# Substitutions in a minibinder against a Brevundimonas DUF3168 protein

The target is a DUF3168 domain-containing protein from an unclassified Brevundimonas.

Target sequence: MNIATALRTAAETALRADPATVAVFSPSNVRLYPLAAPMPPVFPYGLMLTDVAGDDTECGEGSEVTLTLELFAREATHAESAAKVEAMAGAARKALTKTLTLAGHVVDDWEFQFDRAVSDPDVLTAHRSVSITYLTSASA

Starting binder: QPPPSKEELKEEIQSRIAAFAAAIRAQRSERFRERLGESPSDEEEEERRRARAALPSDESYGQLFRLIRLYQSQ

Modelled complex:
Amino acid sequence: MNIATALRTAAETALRADPATVAVFSPSNVRLYPLAAPMPPVFPYGLMLTDVAGDDTECGEGSEVTLTLELFAREATHAESAAKVEAMAGAARKALTKTLTLAGHVVDDWEFQFDRAVSDPDVLTAHRSVSITYLTSASA
Amino acid sequence: QPPPSKEELKEEIQSRIAAFAAAIRAQRSERFRERLGESPSDEEEEERRRARAALPSDESYGQLFRLIRLYQSQ
Repeated sequence: MNIATALRTAAETALRADPATVAVFSPSNVRLYPLAAPMPPVFPYGLMLTDVAGDDTECGEGSEVTLTLELFAREATHAESAAKVEAMAGAARKALTKTLTLAGHVVDDWEFQFDRAVSDPDVLTAHRSVSITYLTSASA
Repeated sequence: QPPPSKEELKEEIQSRIAAFAAAIRAQRSERFRERLGESPSDEEEEERRRARAALPSDESYGQLFRLIRLYQSQ
């Protein structure tokens, strides 16, 4: 399993296993998509974007995977949408800023990058972006 | 000019994600650099300082998500 797929699967597992995350992502299935959500999407939901840094070393040390979680909530008012997506981002950040269990790989370290609001053309949709970078290596 | 195909949209989206990730890599902490075995020169330190100031803007994100929404609609 390649590292991007392994990380995406591990992140989904971690988010869905965290009670605080499940509660704010309602319903019980944390809705996450890799690049495309169904249209129209069911709120709340997230996109999981991954990028693997190229590594010129032959040992595989310093393999870097950046996970960016794009979160969307839509409630009756913009203020409610913002509060919802902020709660989603806080729970997700807490659930993901730790060692994850990756198939065929080991998380050696992680670094939180950012958690910030992103403008959305739809006034009732609140959008928040959370990014974490993981330093990984292959399992022996 | 003609509208992009779904494949062209996917490629553009992936290119923009890679650029954002490169900017994030430039923000790497000292402990990450040590674990990667990097020993930065003075020039590399200055470049990293500039990259830290150049985190992806709201405008760049807005453009990315307009493309993602268009891709999702196809």

All structures here are predicted, and every verdict on binding is computed from their interfaces rather than measured.

## I17L/I24F

Problem: The starting binder has no reliable placement on the target, so its helix 1 residues I17 and I24 have no known partners. What does I17L/I24F do?

Solution: The pair is expected to reduce affinity and is discarded. The placement stays uncertain, leaving no contacts to explain why.

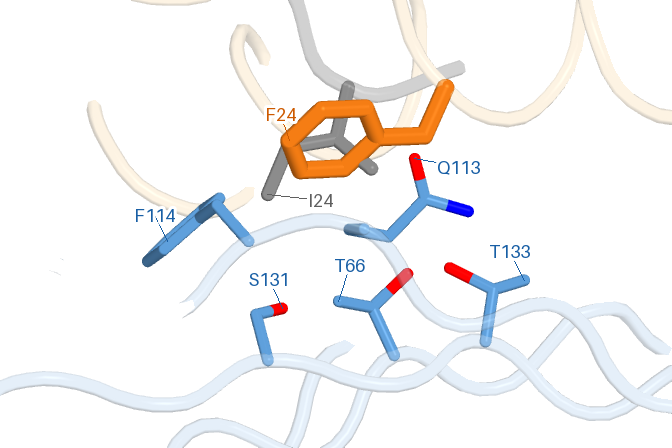
Binder substitution I24F near target T66, Q113 and F114, with the old side chain gray, the new one orange and target residues blue. Here and below, any dashes link polar atoms that lie close in one sampled model; the text goes by what most predictions agree on, which may be fewer bonds.

## I24F

Problem: How does I24F alone, swapping a branched side chain for an aromatic ring, compare with the starting binder?

Solution: It comes out behind in the prediction, again without a dependable binding mode. The ring alone does not appear to anchor this binder.

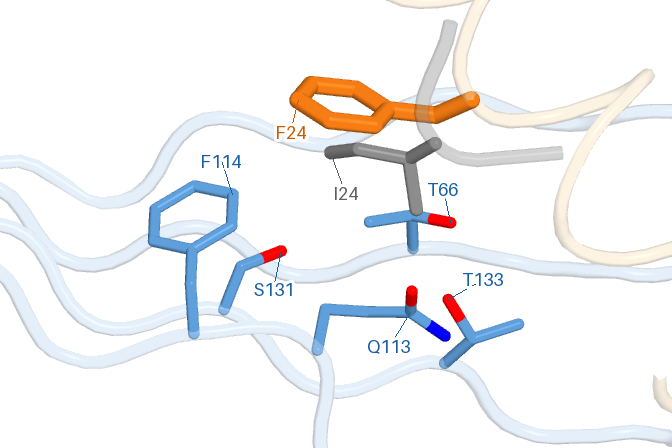
Binder substitution I24F beside target T66, Q113 and F114.

## I24F/F32R

Problem: I24F/F32R also puts a positive charge on helix 1, where the starting binder's F32 has no established contact. Does that help?

Solution: This candidate is expected to be a weaker binder. Its position is unresolved too, so the cause is unknown, and the starting sequence stays.

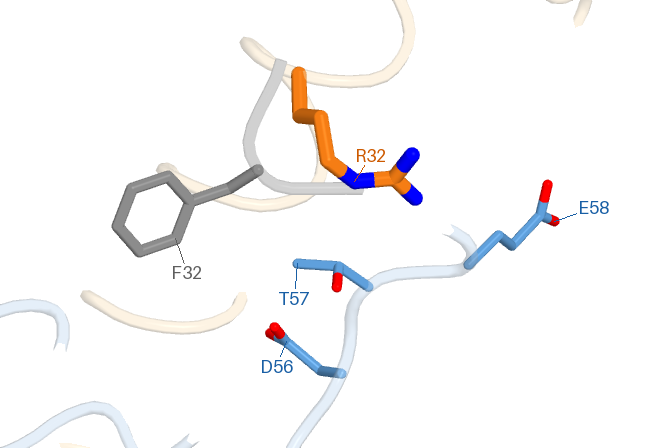
Binder substitution F32R near target D56, T57 and E58, with the old binder overlaid on the new pose.

## R35H/P56K

Problem: R35H/P56K alters binder helix 1 and a loop, neither yet placed with confidence. What follows?

Solution: Predicted affinity is essentially unchanged, and neither substitution is kept. H35 now rests on target L135 and K56 grazes target R116, but these contacts bring no evident advantage.

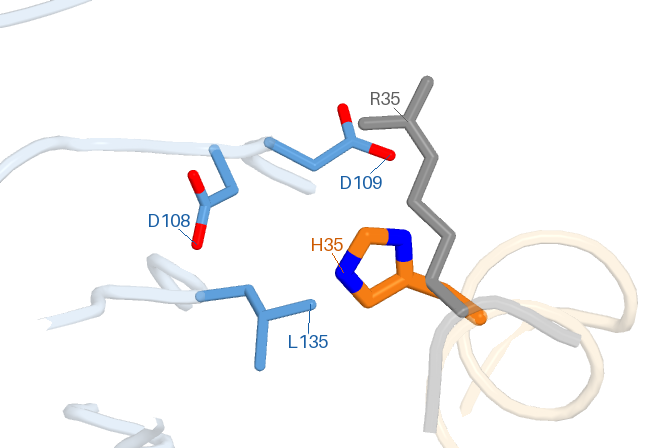
Binder substitution R35H near target D108, D109 and L135.

## G62K/F65M

Problem: Binder helix 3 has no settled partners either. How does it respond to G62K/F65M?

Solution: The result is a predicted gain, and this becomes the best design so far. M65 packs against F72 and H127 on the target's strands, while K62 brushes target S119. Flexible methionine may fit those rings better, and replacing glycine may steady the helix, but the effects cannot be separated.

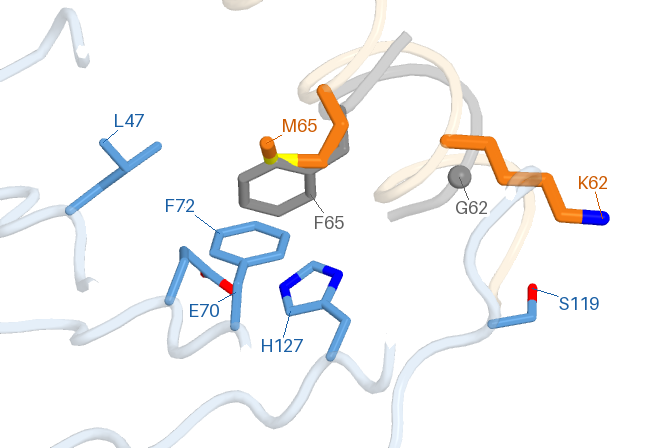
Binder substitutions F65M and G62K with target L47, E70, F72, S119 and H127.

## I24F/A51L/Y61L

Problem: Binder I24 now lies against target T66, Q113 and F114, while A51 in helix 2 has no steady partner. Y61 in helix 3 contacts target E70, R116, V118 and S129, hydrogen bonding to the last. What about I24F/A51L/Y61L?

Solution: Together they are expected to enhance affinity, and all are kept. F24 retains the same partners, L51 makes no lasting contact, and L61 gives up E70 and the hydrogen bond.

Elsewhere, binder R28 and R31 gain salt bridges to target E111, and P56 meets target F114. The binder loses R25's bridge to D51, R28's packing on E64 and S29's backbone hydrogen bond to E111. The gain may reflect this reseating. Since I24F was unfavorable earlier, its value may depend on the surrounding sequence.

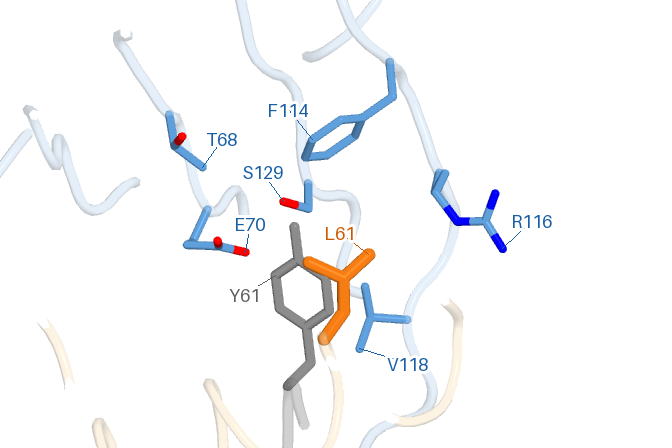
Binder substitution Y61L among target E70, R116, V118 and S129.

## F24L/L61Y

Problem: Binder F24 covers target T66, Q113 and F114, and L61 covers target R116, V118 and S129. What happens with F24L/L61Y?

Solution: The candidate falls far behind in the prediction and loses its defined placement. Shrinking one packing residue while enlarging the other may spoil the fit, though either could be responsible.

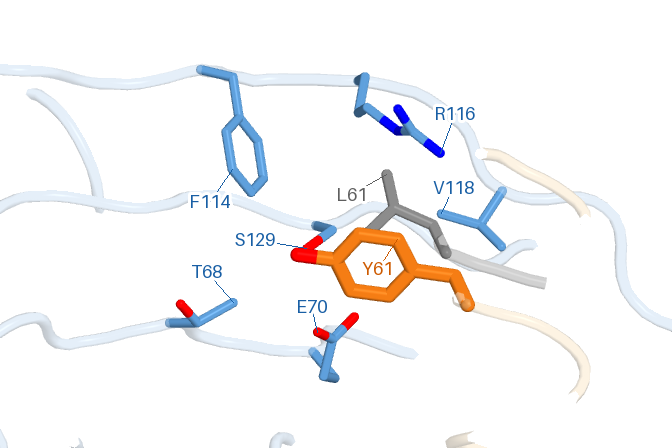
Binder substitution L61Y among target E70, R116, V118 and S129.

## F24L/P56D

Problem: Binder F24 and the loop residue P56 both touch target F114. How does F24L/P56D fare?

Solution: A large predicted loss follows, with no trustworthy binding mode. F24L recurs, suggesting that the ring matters in this background, but aspartate is also an unpromising partner for F114.

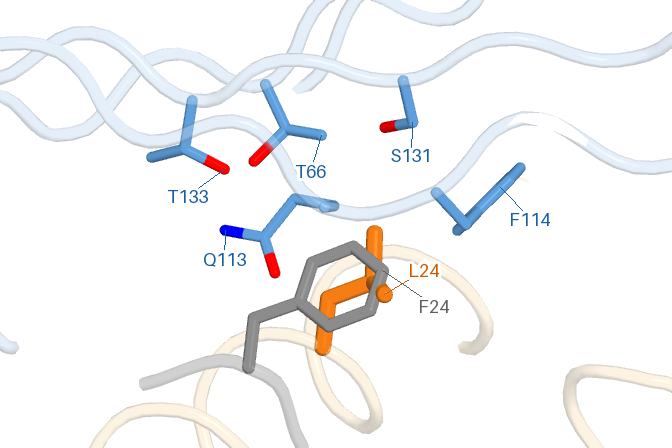
Binder substitution F24L beside target T66, Q113 and F114.

## K10E/I13T/A21F

Problem: On binder helix 1, K10 and I13 lean on target loop residue L35, and A21 on target D51. What is the effect of K10E/I13T/A21F?

Solution: It is expected to reduce affinity sharply, and the binder's position becomes uncertain. Glutamate and threonine offer L35 less nonpolar surface, and phenylalanine may crowd D51. Any of these could contribute.

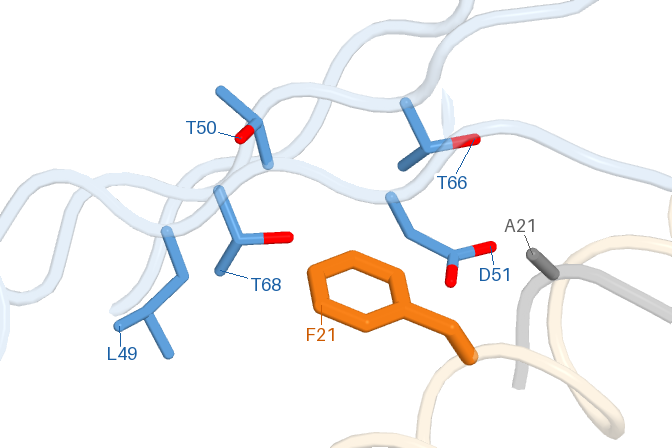
Binder substitution A21F near target L49, D51 and T66.

## D58Y/L64Q

Problem: In binder helix 3, D58 only skims target R116 and A117, and L64 skims target E70. Does D58Y/L64Q make a difference?

Solution: The candidate is expected to be a much weaker binder and has no reliable placement. Such light contacts hardly explain this. Losing a negative charge near R116, or a leucine that supports the binder's fold, might.

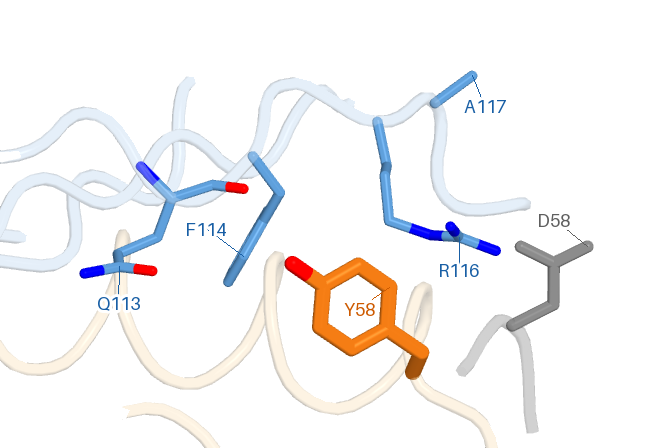
Binder substitution D58Y near target R116 and A117, with the variant overlaid on the earlier design's pose.

## R28N/K62N

Problem: Binder R28, in helix 1, forms salt bridges with target E64 and E111, while K62 lightly touches target V118 and S119. What does R28N/K62N do?

Solution: It brings a steep predicted loss and an unresolved complex. Short, neutral asparagine cannot replace those bridges, making R28N the likelier cause, although it is not isolated.

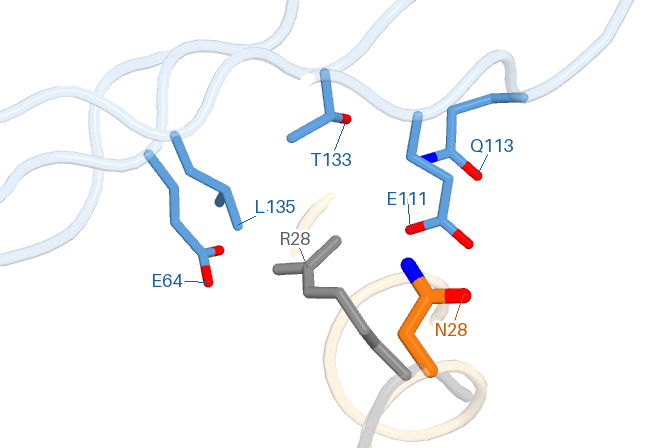
Binder substitution R28N near target E64 and E111, with the variant overlaid on the earlier design's pose.

## I17T

Problem: Binder I17, in helix 1, packs against L49 on a target strand. Will I17T serve as well?

Solution: It comes out behind in the prediction. T17 touches target D51 instead of L49, so the smaller, more polar side chain probably sacrifices useful hydrophobic contact.

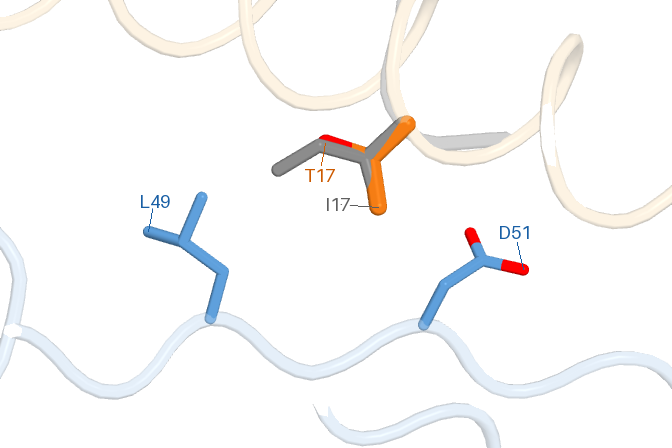
Binder substitution I17T with target L49 and D51.

## F20M/S29M

Problem: Neither F20 nor S29 in binder helix 1 touches the target consistently. What comes of F20M/S29M?

Solution: The pair is expected to enhance affinity and is carried forward. M20 reaches target F114, while M29 has no steady partner. The new packing is a plausible reason, though methionine at 29 could also stabilize the helix.

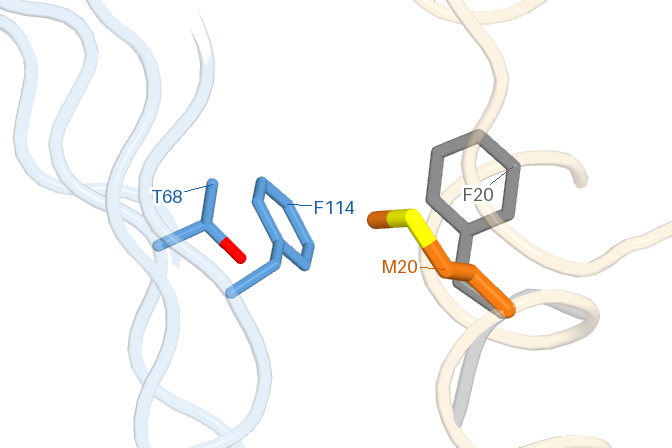
Binder substitution F20M with target T68 and F114.

## R28N/L61F

Problem: Binder R28 bridges to target E64 and E111 and rests on L135. Binder L61 now sits against target F114, R116 and V118. How does R28N/L61F compare with the best design so far?

Solution: It trails badly in the prediction, with no dependable placement. Removing the arginine again accompanies a large setback, as does putting a ring at 61. Lost charge pairing and crowding are both possible.

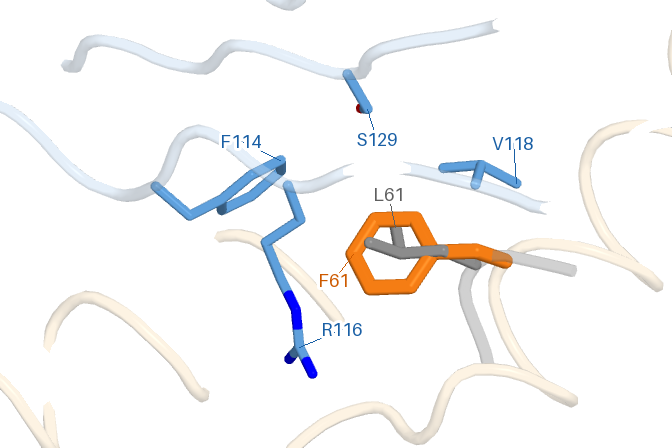
Binder substitution L61F among target F114, R116, V118 and S129.

## A21S/D58A

Problem: Binder A21 just brushes target D51 and T66, and D58 now forms a salt bridge with target R116. What is the net effect of A21S/D58A?

Solution: This is a large predicted loss. S21 packs against and hydrogen bonds to D51, but A58 has no stable contact. Binder Q72 gains target A36, while I68 loses target L35. The missing salt bridge may outweigh the new hydrogen bond, though serine could also weaken the helix.

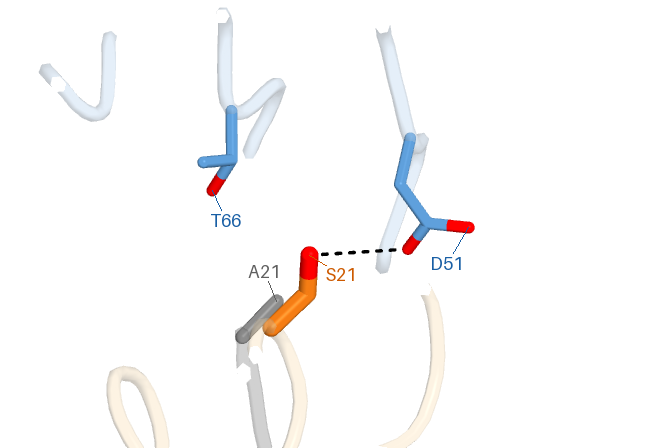
Binder substitution A21S with target D51 and T66.

## I17L

Problem: Binder I17 still contacts target L49. What does I17L, a change of branching alone, do?

Solution: The candidate is expected to be a stronger binder and becomes the best design so far. L17 keeps L49, and binder M65 gains target L47. Leucine's shape or its preference for helices may improve the seating. Its earlier setback came alongside I24F, in a binder with no settled position.

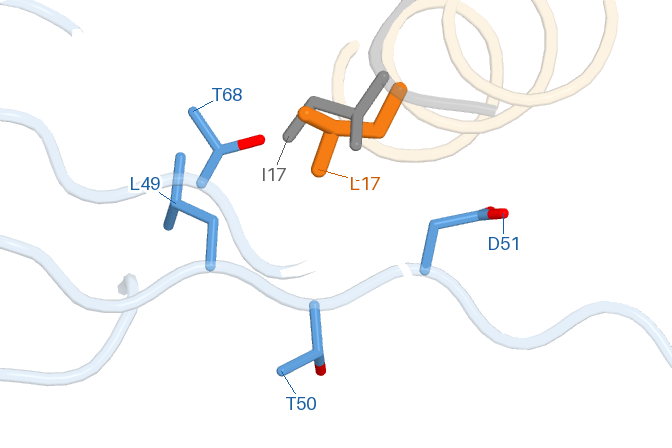
Binder substitution I17L near target L49, D51 and T68.

## R33A/K62Q

Problem: Binder R33, in helix 1, has no steady partner, and K62 grazes target V118 and S119. Where does R33A/K62Q land?

Solution: It comes out ahead in the prediction and is kept. A33 makes no lasting contact, but Q62 packs against S119. Binder R28 adds packing on target E111, and I68 on target L49. Glutamine may nestle against the target loop better than lysine, though R33A could help indirectly.

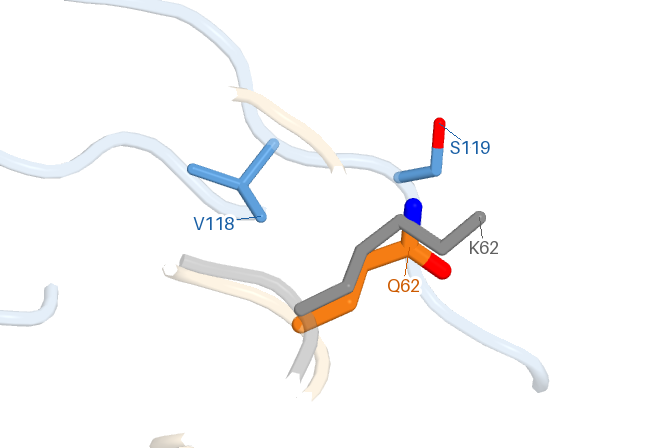
Binder substitution K62Q with target V118 and S119.

## What this target wants from a binder

The best design overall carries I17L/F20M/I24F/S29M/R33A/A51L/Y61L/G62Q/F65M. It has a confidently modelled interface and is expected to be a far stronger binder than the start.

Final binder: QPPPSKEELKEEIQSRLAAMAAAFRAQRMERFAERLGESPSDEEEEERRRLRAALPSDESLQQLMRLIRLYQSQ

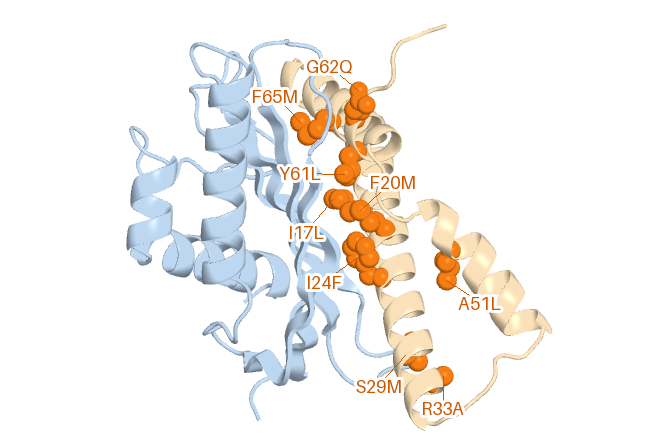
The final complex, with the target pale blue, the binder pale orange and side chains that differ from the start as orange spheres.

The predictions favor nonpolar side chains from binder helices 1 and 3 lying across the target's strands and neighboring loops. The clearest evidence is at 17, opposite target L49, where leucine outperforms isoleucine and threonine falls short of it. Binder M20, F24 and P56 gather around target F114, L61 covers R116 and V118, and M65 spans L47, E70, F72 and H127. Binder I13, I68 and Y71 pack against target L35.

Polar partners complete the modelled interface. Binder R25 and R28 pair with target E64, R28 and R31 with E111, and R69 with D120. Binder D58 now hydrogen bonds to target S119, where Q62 also packs, and Q72 hydrogen bonds to the backbone of target L35.

The predictions lean toward keeping a small alanine at 21, a ring at 24, arginine at 28, aspartate at 58 and leucine rather than an aromatic at 61. They disfavor swapping the nonpolar contacts for polar side chains. Apart from position 17, these preferences rest on combined substitutions and remain tentative.